The target is acyl carrier protein from Breoghania sp.

Target sequence: MTEYSDPIVIDEFRTLAASILHIETGTIDIDKPLNEAGMNSIEIIDFIRQVERRYNIQIQPEKLTDFTLAGIAAAVPASARG

Starting nanobody, numbered sequentially along the chain: QVQLVESGGGLVQAGGSLRLACIASGRTSSIWVMAWFRQAPGKEREFVAAIFSILNEAYYGESVKGRFTISRDNAKNTVYLQMNRLKPEDTAVYFCAAGSSSGFTLGDPGDYDFWGQGTQVTVSS

Backbone model:
């Protein structure tokens, strides 16, 4: 039921992160902070903006405690899958 | 609704220092970036510096790199601009700006949703 823990949601996030970083999807560690994976703040915001558009939500930056794919996926409500 | 209030402007001798502050209030939880712009008479608004709410990463305009430092108080929605080795060409009204929505070019004033009223900085030779 929880779609943001869904392998498909995580795989979408890997694809987006790899696209922003210009690297292969298979090298993305879902538990590594995106800044440690090579994203600067502009790129992390771009990632988050695309997630917001995909799920029609607003993510508040002060509520994110880390910038891992898993952590950002947890900010996507389960209701976004219906 | 976000309100931005600048302070710390004034008259300073060339070579001197000045520290600006910008306090954000209201619905500040969606702010991703705060920035300083400046505008001298007869000139376009020029990007000075920006700091992101994530990672506290700072970016600077070329004319101020190495002389100005932007910082953020993590416990408050307050941003500072430390201006060192000031030159007469730094004379301008300095505006605080904040971005929370789509469109994201650091140097484009149109990508910032909220603006302060500005504070005058005058650097005498």
């Amino acid at each position: 039921m929880t779609e943001y823990s869904d392998p498909i949601v995580i795989d979408e996030f890997r694809t987006l992160a790899a696209s922003i970083l210009h690297i292969e999807t298979g090298t993305i560690d879902i538990d590594k902070p995106l800044n440690e994976a090579g994203m600067n703040s502009i790129e992390i915001i771009d990632f988050i903006r695309q997630v917001e558009r995909r799920y029609n939500i607003q993510i508040q930056p002060e509520k994110l405690t880390d910038f891992t794919l898993a952590g950002i996926a947890a900010a996507v409500p389960a209701s976004a899958r219906g | 609704q976000v309100q931005l209030v600048e302070s710390g402007g004034g008259l300073v001798q060339a070579g001197g220092s000045l520290r600006l502050a910008c306090i954000a209030s209201g619905r500040t939880s969606s702010i991703w970036v705060m920035a300083w712009f400046r505008q001298a008479p007869g000139k376009e608004r020029e990007f000075v510096a920006a700091i992101f709410s994530i990672l506290n990463e700072a970016y600077y305009g070329e004319s101020v790199k190495g002389r100005f430092t932007i910082s953020r108080d993590n416990a408050k929605n307050t941003v500072y601009l430390q201006m060192n080795r000031l030159k007469p060409e730094d004379t301008a009204v300095y505006f605080c700006a904040a971005g929370s929505s789509s469109g994201f070019t650091l140097g484009d004033p149109g990508d910032y949703d909220f603006w302060g009223q500005g504070t005058q900085v005058t650097v005498s030779s």

Every structure here is a computer model, and the effects on binding are predicted from those models, not measured.

The first variant makes three replacements in the nanobody: L55->V, S101->F and L106->R. In the starting design, which is the parent sequence for now, L55 rests against the target's N35 and F67, the backbone of S101 hydrogen bonds to target R49, and L106 meets target I42. The variant ranks worse. It cannot be placed reliably on the target, so its contacts are unknown, though shortening one leucine and swapping another for a charge may cost hydrophobic contact.

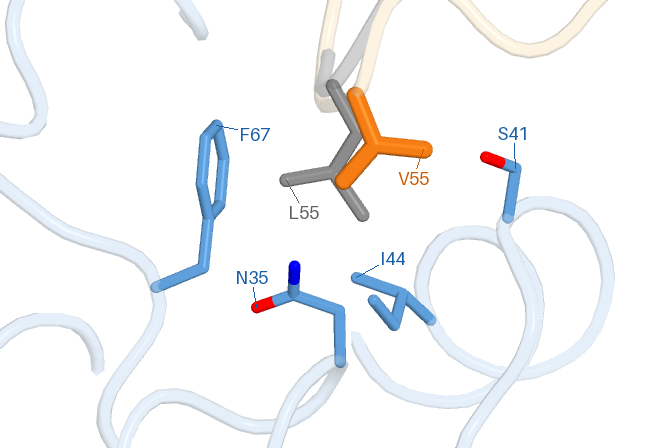
L55->V near target N35, S41, I44 and F67, with the old side chain in gray, the new one in orange and the target's residues in blue. Dashes in these pictures mark polar contacts in a single prediction; the description keeps to bonds found in a majority of the models.

Next come S30->T, W32->F and I54->T. S30 only grazes the target, whereas W32 lies against target I45, I48 and P61, and I54 sits among target S41, I44, I45 and F67. This combination ranks far worse, and its binding position is uncertain. Both W32 and I54 face largely nonpolar surface, which a smaller ring and a polar threonine would probably cover less well.

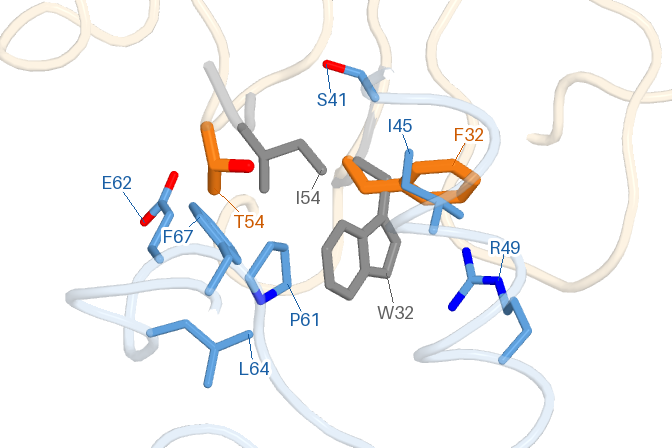
W32->F and I54->T, overlaid on the parent's pose, with target S41, I45, P61 and F67.

I54->T appears again, now with S100->I in the CDR3 loop, where the serine's backbone hydrogen bonds to target R49. The pair ranks much worse than the parent sequence and gives no trustworthy structure. Suspicion falls on the threonine shared with the previous variant, although it has company both times.

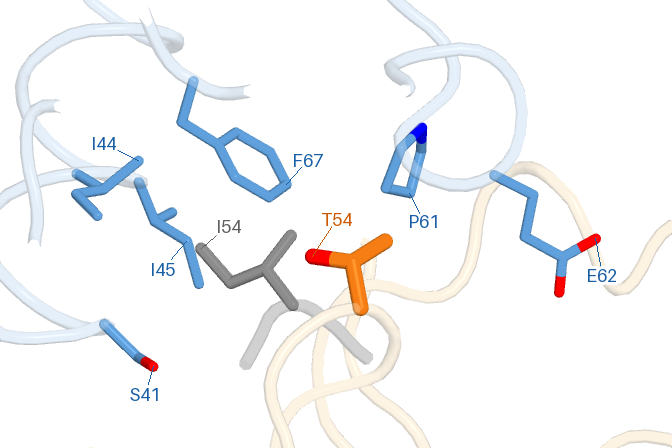
I54->T, overlaid on the parent's pose, beside target S41, I44, I45 and F67.

F52->Y, Y59->P and L106->K change three residues that all touch the target's I42, with F52 also reaching target S41 and I45. The result is a worse ranking. With no dependable model, the reasons are guesses: a hydroxyl and a charge may suit the isoleucine poorly, and proline could distort the nanobody's backbone.

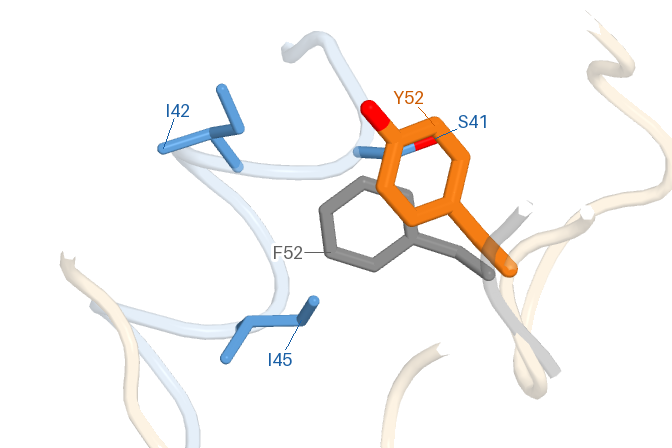
F52->Y beside target S41, I42 and I45.

Within CDR2, I54->Y is paired with E57->S. I54 occupies the patch around target I44 and F67, while E57 leans on target N40 and S41 and hydrogen bonds to both the side chain and backbone of S41. The variant ranks worse, and its placement is unresolved. Serine may be too short to make the glutamate's bonds, and tyrosine may fit awkwardly in the isoleucine's space.

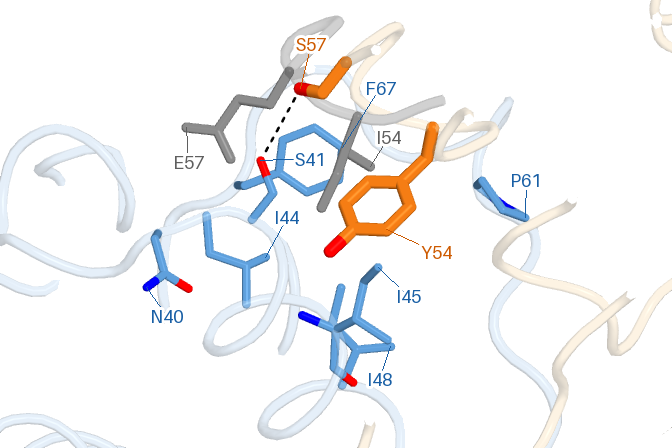
I54->Y and E57->S with target N40, S41, I44, I45 and F67.

The same nonpolar contact and hydrogen bonds are at stake with I54->G and E57->L. This time the ranking is far worse. No reliable complex emerges, but glycine has no side chain to bury and leucine's cannot hydrogen bond, so both sets of interactions are probably compromised.

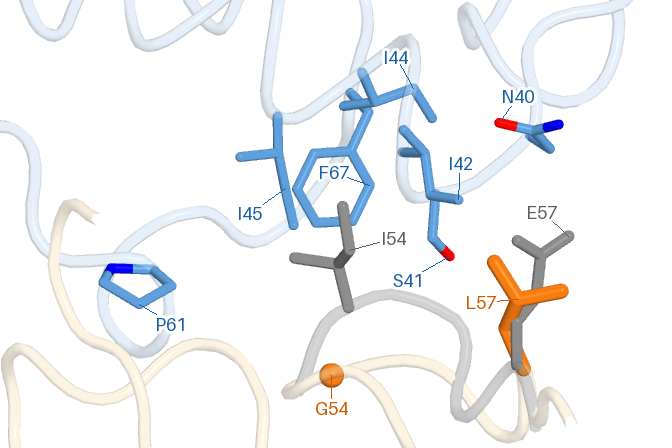
I54->G and E57->L, overlaid on the parent's pose, with target N40, S41, I44 and F67.

I31->T changes a CDR1 residue that just brushes target P61, and Y59->M replaces a ring lying against target I42. Together they rank worse, with no clear binding position. A flexible methionine may be a poor substitute for the flat tyrosine, though the change at position 31 could also matter.

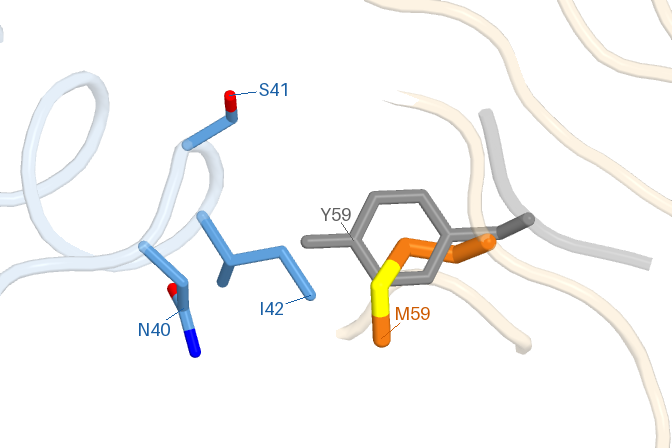
Y59->M near target N40, S41 and I42.

S53->M and G103->D alter two residues with little part in the interface: S53 skims target P61, and G103 has no consistent partner. The variant ranks far better and becomes the parent sequence. D103 now lies against target R49 and forms a salt bridge with target R53, and the neighbouring binder residue F104 gains contact with target I45. The two arginines sit a helical turn apart, making a positive patch well suited to aspartate. M53 makes no lasting contact, so D103 is the likelier cause, though the two are not tested separately.

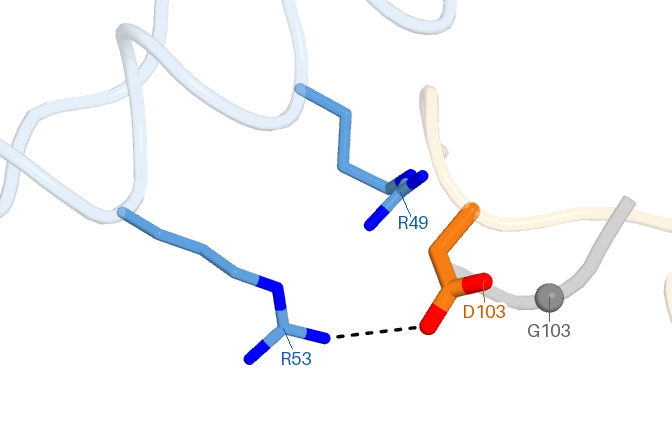
G103->D with target R49 and R53.

On this new background come Y59->V and S102->V. Y59 covers target I42, while S102 touches target R49 and hydrogen bonds to target E52. The two valines rank worse. V102 reaches target I45, I48 and R49 and bonds to R49 through its backbone, but it lacks a hydroxyl for E52. V59 loses steady contact with the target, and binder L55 slips off target F67. These losses seem to outweigh the added packing.

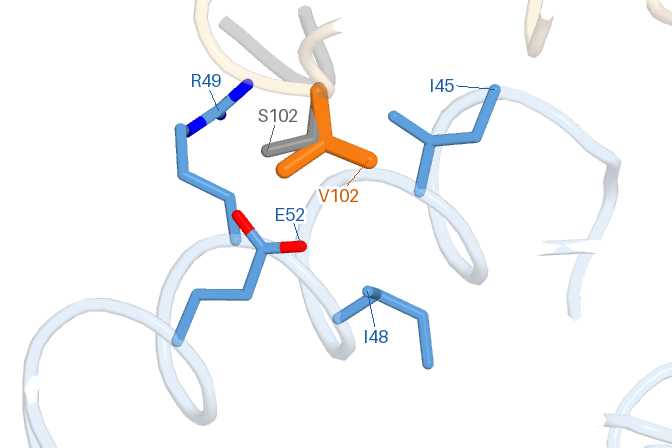
S102->V among target I45, I48, R49 and E52.

S30->A, at the fringe near target Q60 and P61, is combined with I54->D, where the isoleucine still contacts target S41, I44, I45 and F67. The variant ranks far worse and has no convincing placement. Burying a carboxylate against nonpolar side chains means stripping away its water with little in return, which is a plausible explanation.

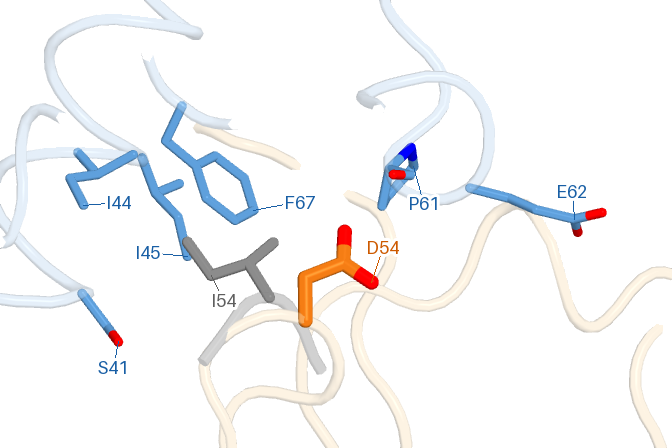
I54->D, overlaid on the parent's pose, near target S41, I44, I45 and F67.

Another variant carries F52->L and S102->T. F52 lies across target S41, I42 and I45, and S102 supplies the hydrogen bond to target E52. This one ranks better, and both replacements pass into the parent sequence. L52 keeps the phenylalanine's partners. T102 retains the bond to E52, adds packing against target I45 and E52, and makes a backbone hydrogen bond to target R49. Threonine offers a branched shape like valine's while keeping serine's hydroxyl, which may explain the gain, though L52 could contribute too.

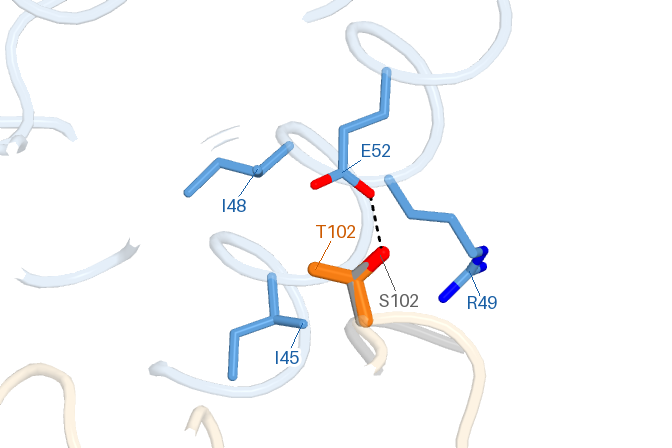
S102->T among target I45, I48, R49 and E52.

L52->A then trims the leucine that touches target S41, I42 and I45, while S101->T changes a residue that now has no stable contact. The ranking is much worse. A52 only grazes target S41 and I45, and T101 hardly reaches target I45 and R49. Binder T102 loses both its contact with I45 and its bond to target E52, and binder S29 shifts from target E62 to Q60. The damage may therefore come from a wider rearrangement as well as from the smaller side chain.

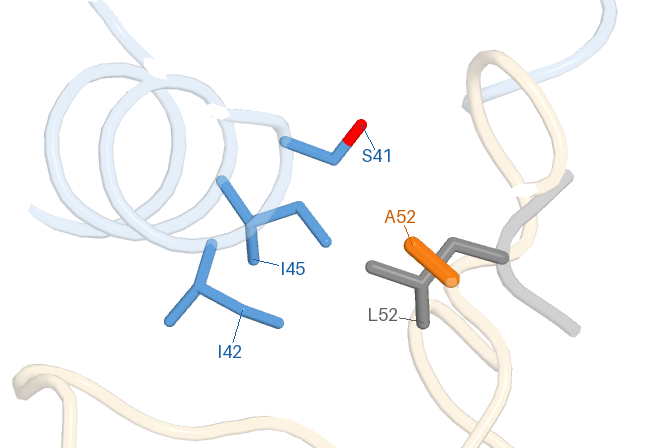
L52->A beside target S41, I42 and I45.

I31->T, Y59->L and L106->I arrive together. I31 lightly touches target P61, and both Y59 and L106 press on target I42. The trio ranks far worse than the parent sequence. Each new residue keeps its predecessor's contact, and the one visible loss is between binder L55 and target F67. The contacts do not readily explain so large a drop.

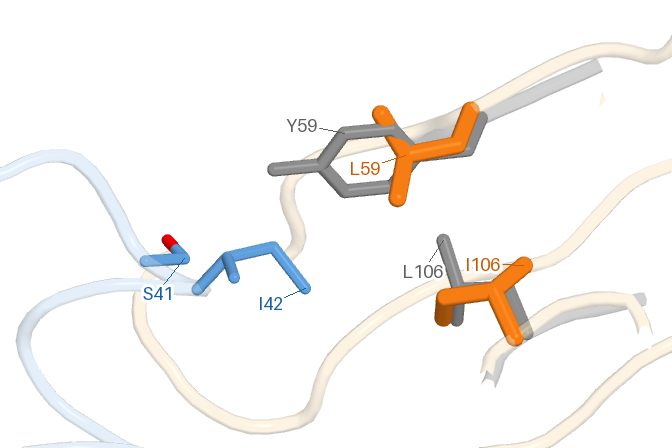
Y59->L and L106->I with target S41 and I42.

S29->G removes a side chain that meets target E62, and L55->E puts an acid where leucine rests on target N35 and F67. This variant ranks far worse, leaving the complex uncertain. A charge beside the phenylalanine ring is probably unfavorable, and glycine may also loosen CDR1.

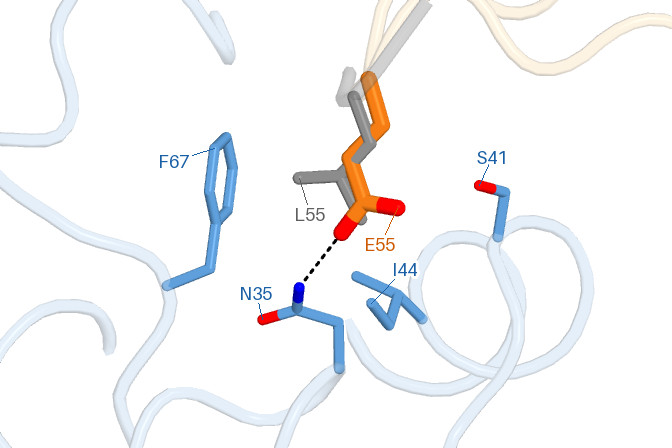
L55->E near target N35, S41, I44 and F67.

W32->L and D103->I act on different loops. W32 spans target I45, I48, P61 and L64, while D103 engages target R49 and R53. The outcome is a far worse ranking, with no dependable structure. Isoleucine cannot form the salt bridge and leucine offers much less surface than tryptophan, so either or both could be responsible.

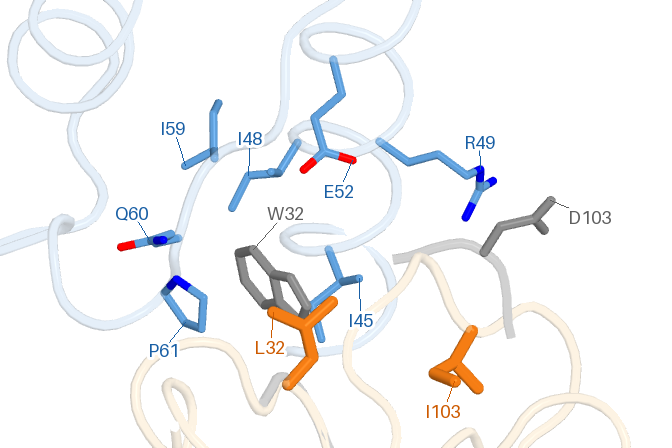
W32->L and D103->I, overlaid on the parent's pose, with target I45, I48, R49 and P61.

N56->G and S101->T replace two residues that make no regular contact with the target. The variant ranks about level, and the parent sequence is kept. Neither new residue engages the target, although binder S29 picks up a hydrogen bond to target E62. Since T101 is tolerated here, its earlier poor showing probably involved A52 or the pairing of the two.

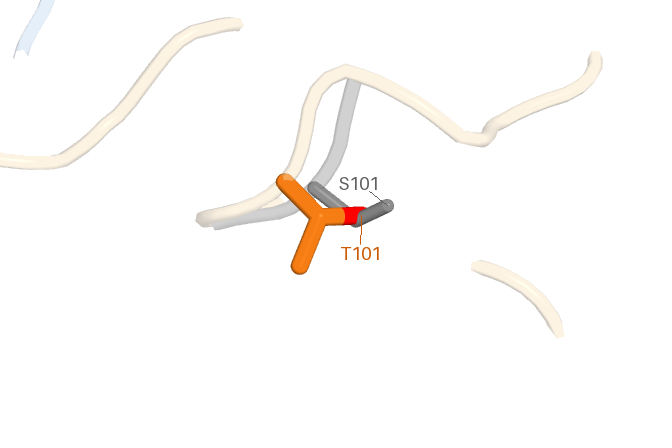
S101->T, with no target residue near enough to be drawn.

With W32->Y and L52->I, each residue gives way to a chemical relative. W32 covers target I45, I48, P61 and L64, and L52 touches target S41, I42 and I45. The pair ranks far worse. Y32 holds on to I45 and P61 and hydrogen bonds to the backbone of target I59, but gives up I48 and L64. I52 keeps the leucine's partners, while binder I54 loses target S41. The new hydrogen bond apparently does not make up for the tryptophan's breadth, although isoleucine's different branching may share the blame.

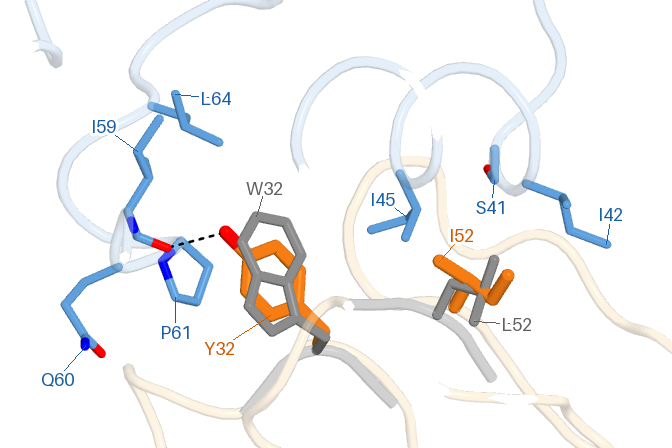
W32->Y and L52->I with target S41, I42, I45, I59, P61 and L64.

S29->A and L106->V shrink residues that touch target E62 and I42, respectively. The ranking is essentially unchanged, and neither replacement is carried forward. A29 still meets E62, while V106 only just reaches I42. This suggests that neither the serine's hydroxyl nor the leucine's full length is essential.

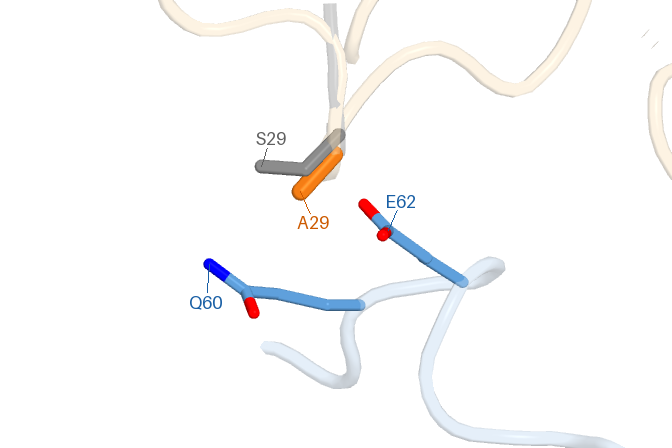
S29->A near target Q60 and E62.

L52->A returns, accompanied by G99->I and S100->T. L52 contacts target S41, I42 and I45, whereas neither CDR3 residue has a steady partner in the parent sequence. The variant ranks better, and all three replacements are kept. A52 merely brushes target S41, T100 skims target Q58, and I99 makes no consistent contact, but binder F104 now reaches target I42. Perhaps the CDR3 changes let F104 cover surface that the leucine vacates, which would explain why A52 fares so differently here. The contacts alone cannot settle that.

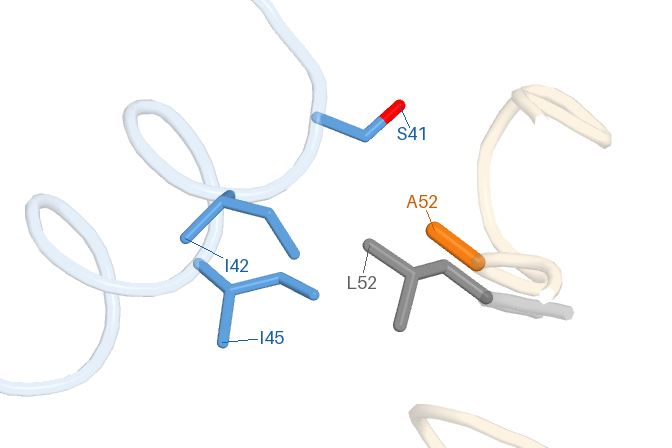
L52->A with target S41, I42 and I45.

That variant is the best design overall, differing from the start by F52->A, S53->M, G99->I, S100->T, S102->T and G103->D. It ranks far better than the starting nanobody, and its interface is predicted with moderate confidence.

Final sequence: QVQLVESGGGLVQAGGSLRLACIASGRTSSIWVMAWFRQAPGKEREFVAAIAMILNEAYYGESVKGRFTISRDNAKNTVYLQMNRLKPEDTAVYFCAAITSTDFTLGDPGDYDFWGQGTQVTVSS

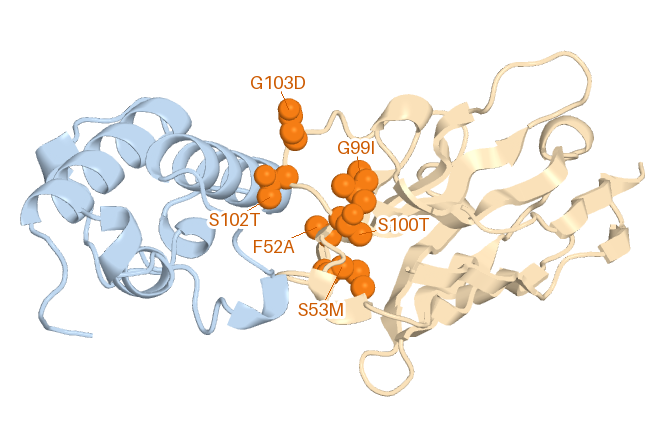
The whole final complex, with the target in pale blue, the binder in pale orange and side chains that differ from the start as orange spheres.

Against this target, the predictions favor a binder that covers the nonpolar surface around I42, I45, I48 and F67. On the nanobody, that means a broad tryptophan at position 32, aliphatic side chains at 54 and 55, and the aromatic rings of Y59 and F104 against target I42. In the final model, Y59 also hydrogen bonds to the target's backbone at S41 and I42.

Around that core, the preferred polar residues each have a specific partner. Binder E57 hydrogen bonds to target S41, binder T102 combines packing with a bond to target E52, and binder D103 sets a negative charge against target R49 and R53. Binder positions 29, 56, 101 and 106 appear to tolerate modest changes, while position 52 depends on context, with alanine favored only alongside I99 and T100.

The models argue against a smaller side chain at binder position 32, a polar, charged or missing one at 54, charges at 55 or 106, and the loss of Y59 or of those matched polar groups. Because every variant combines replacements, these are inferred patterns in predicted binding: keep the hydrophobic center covered, and place charge where the target offers a partner for it.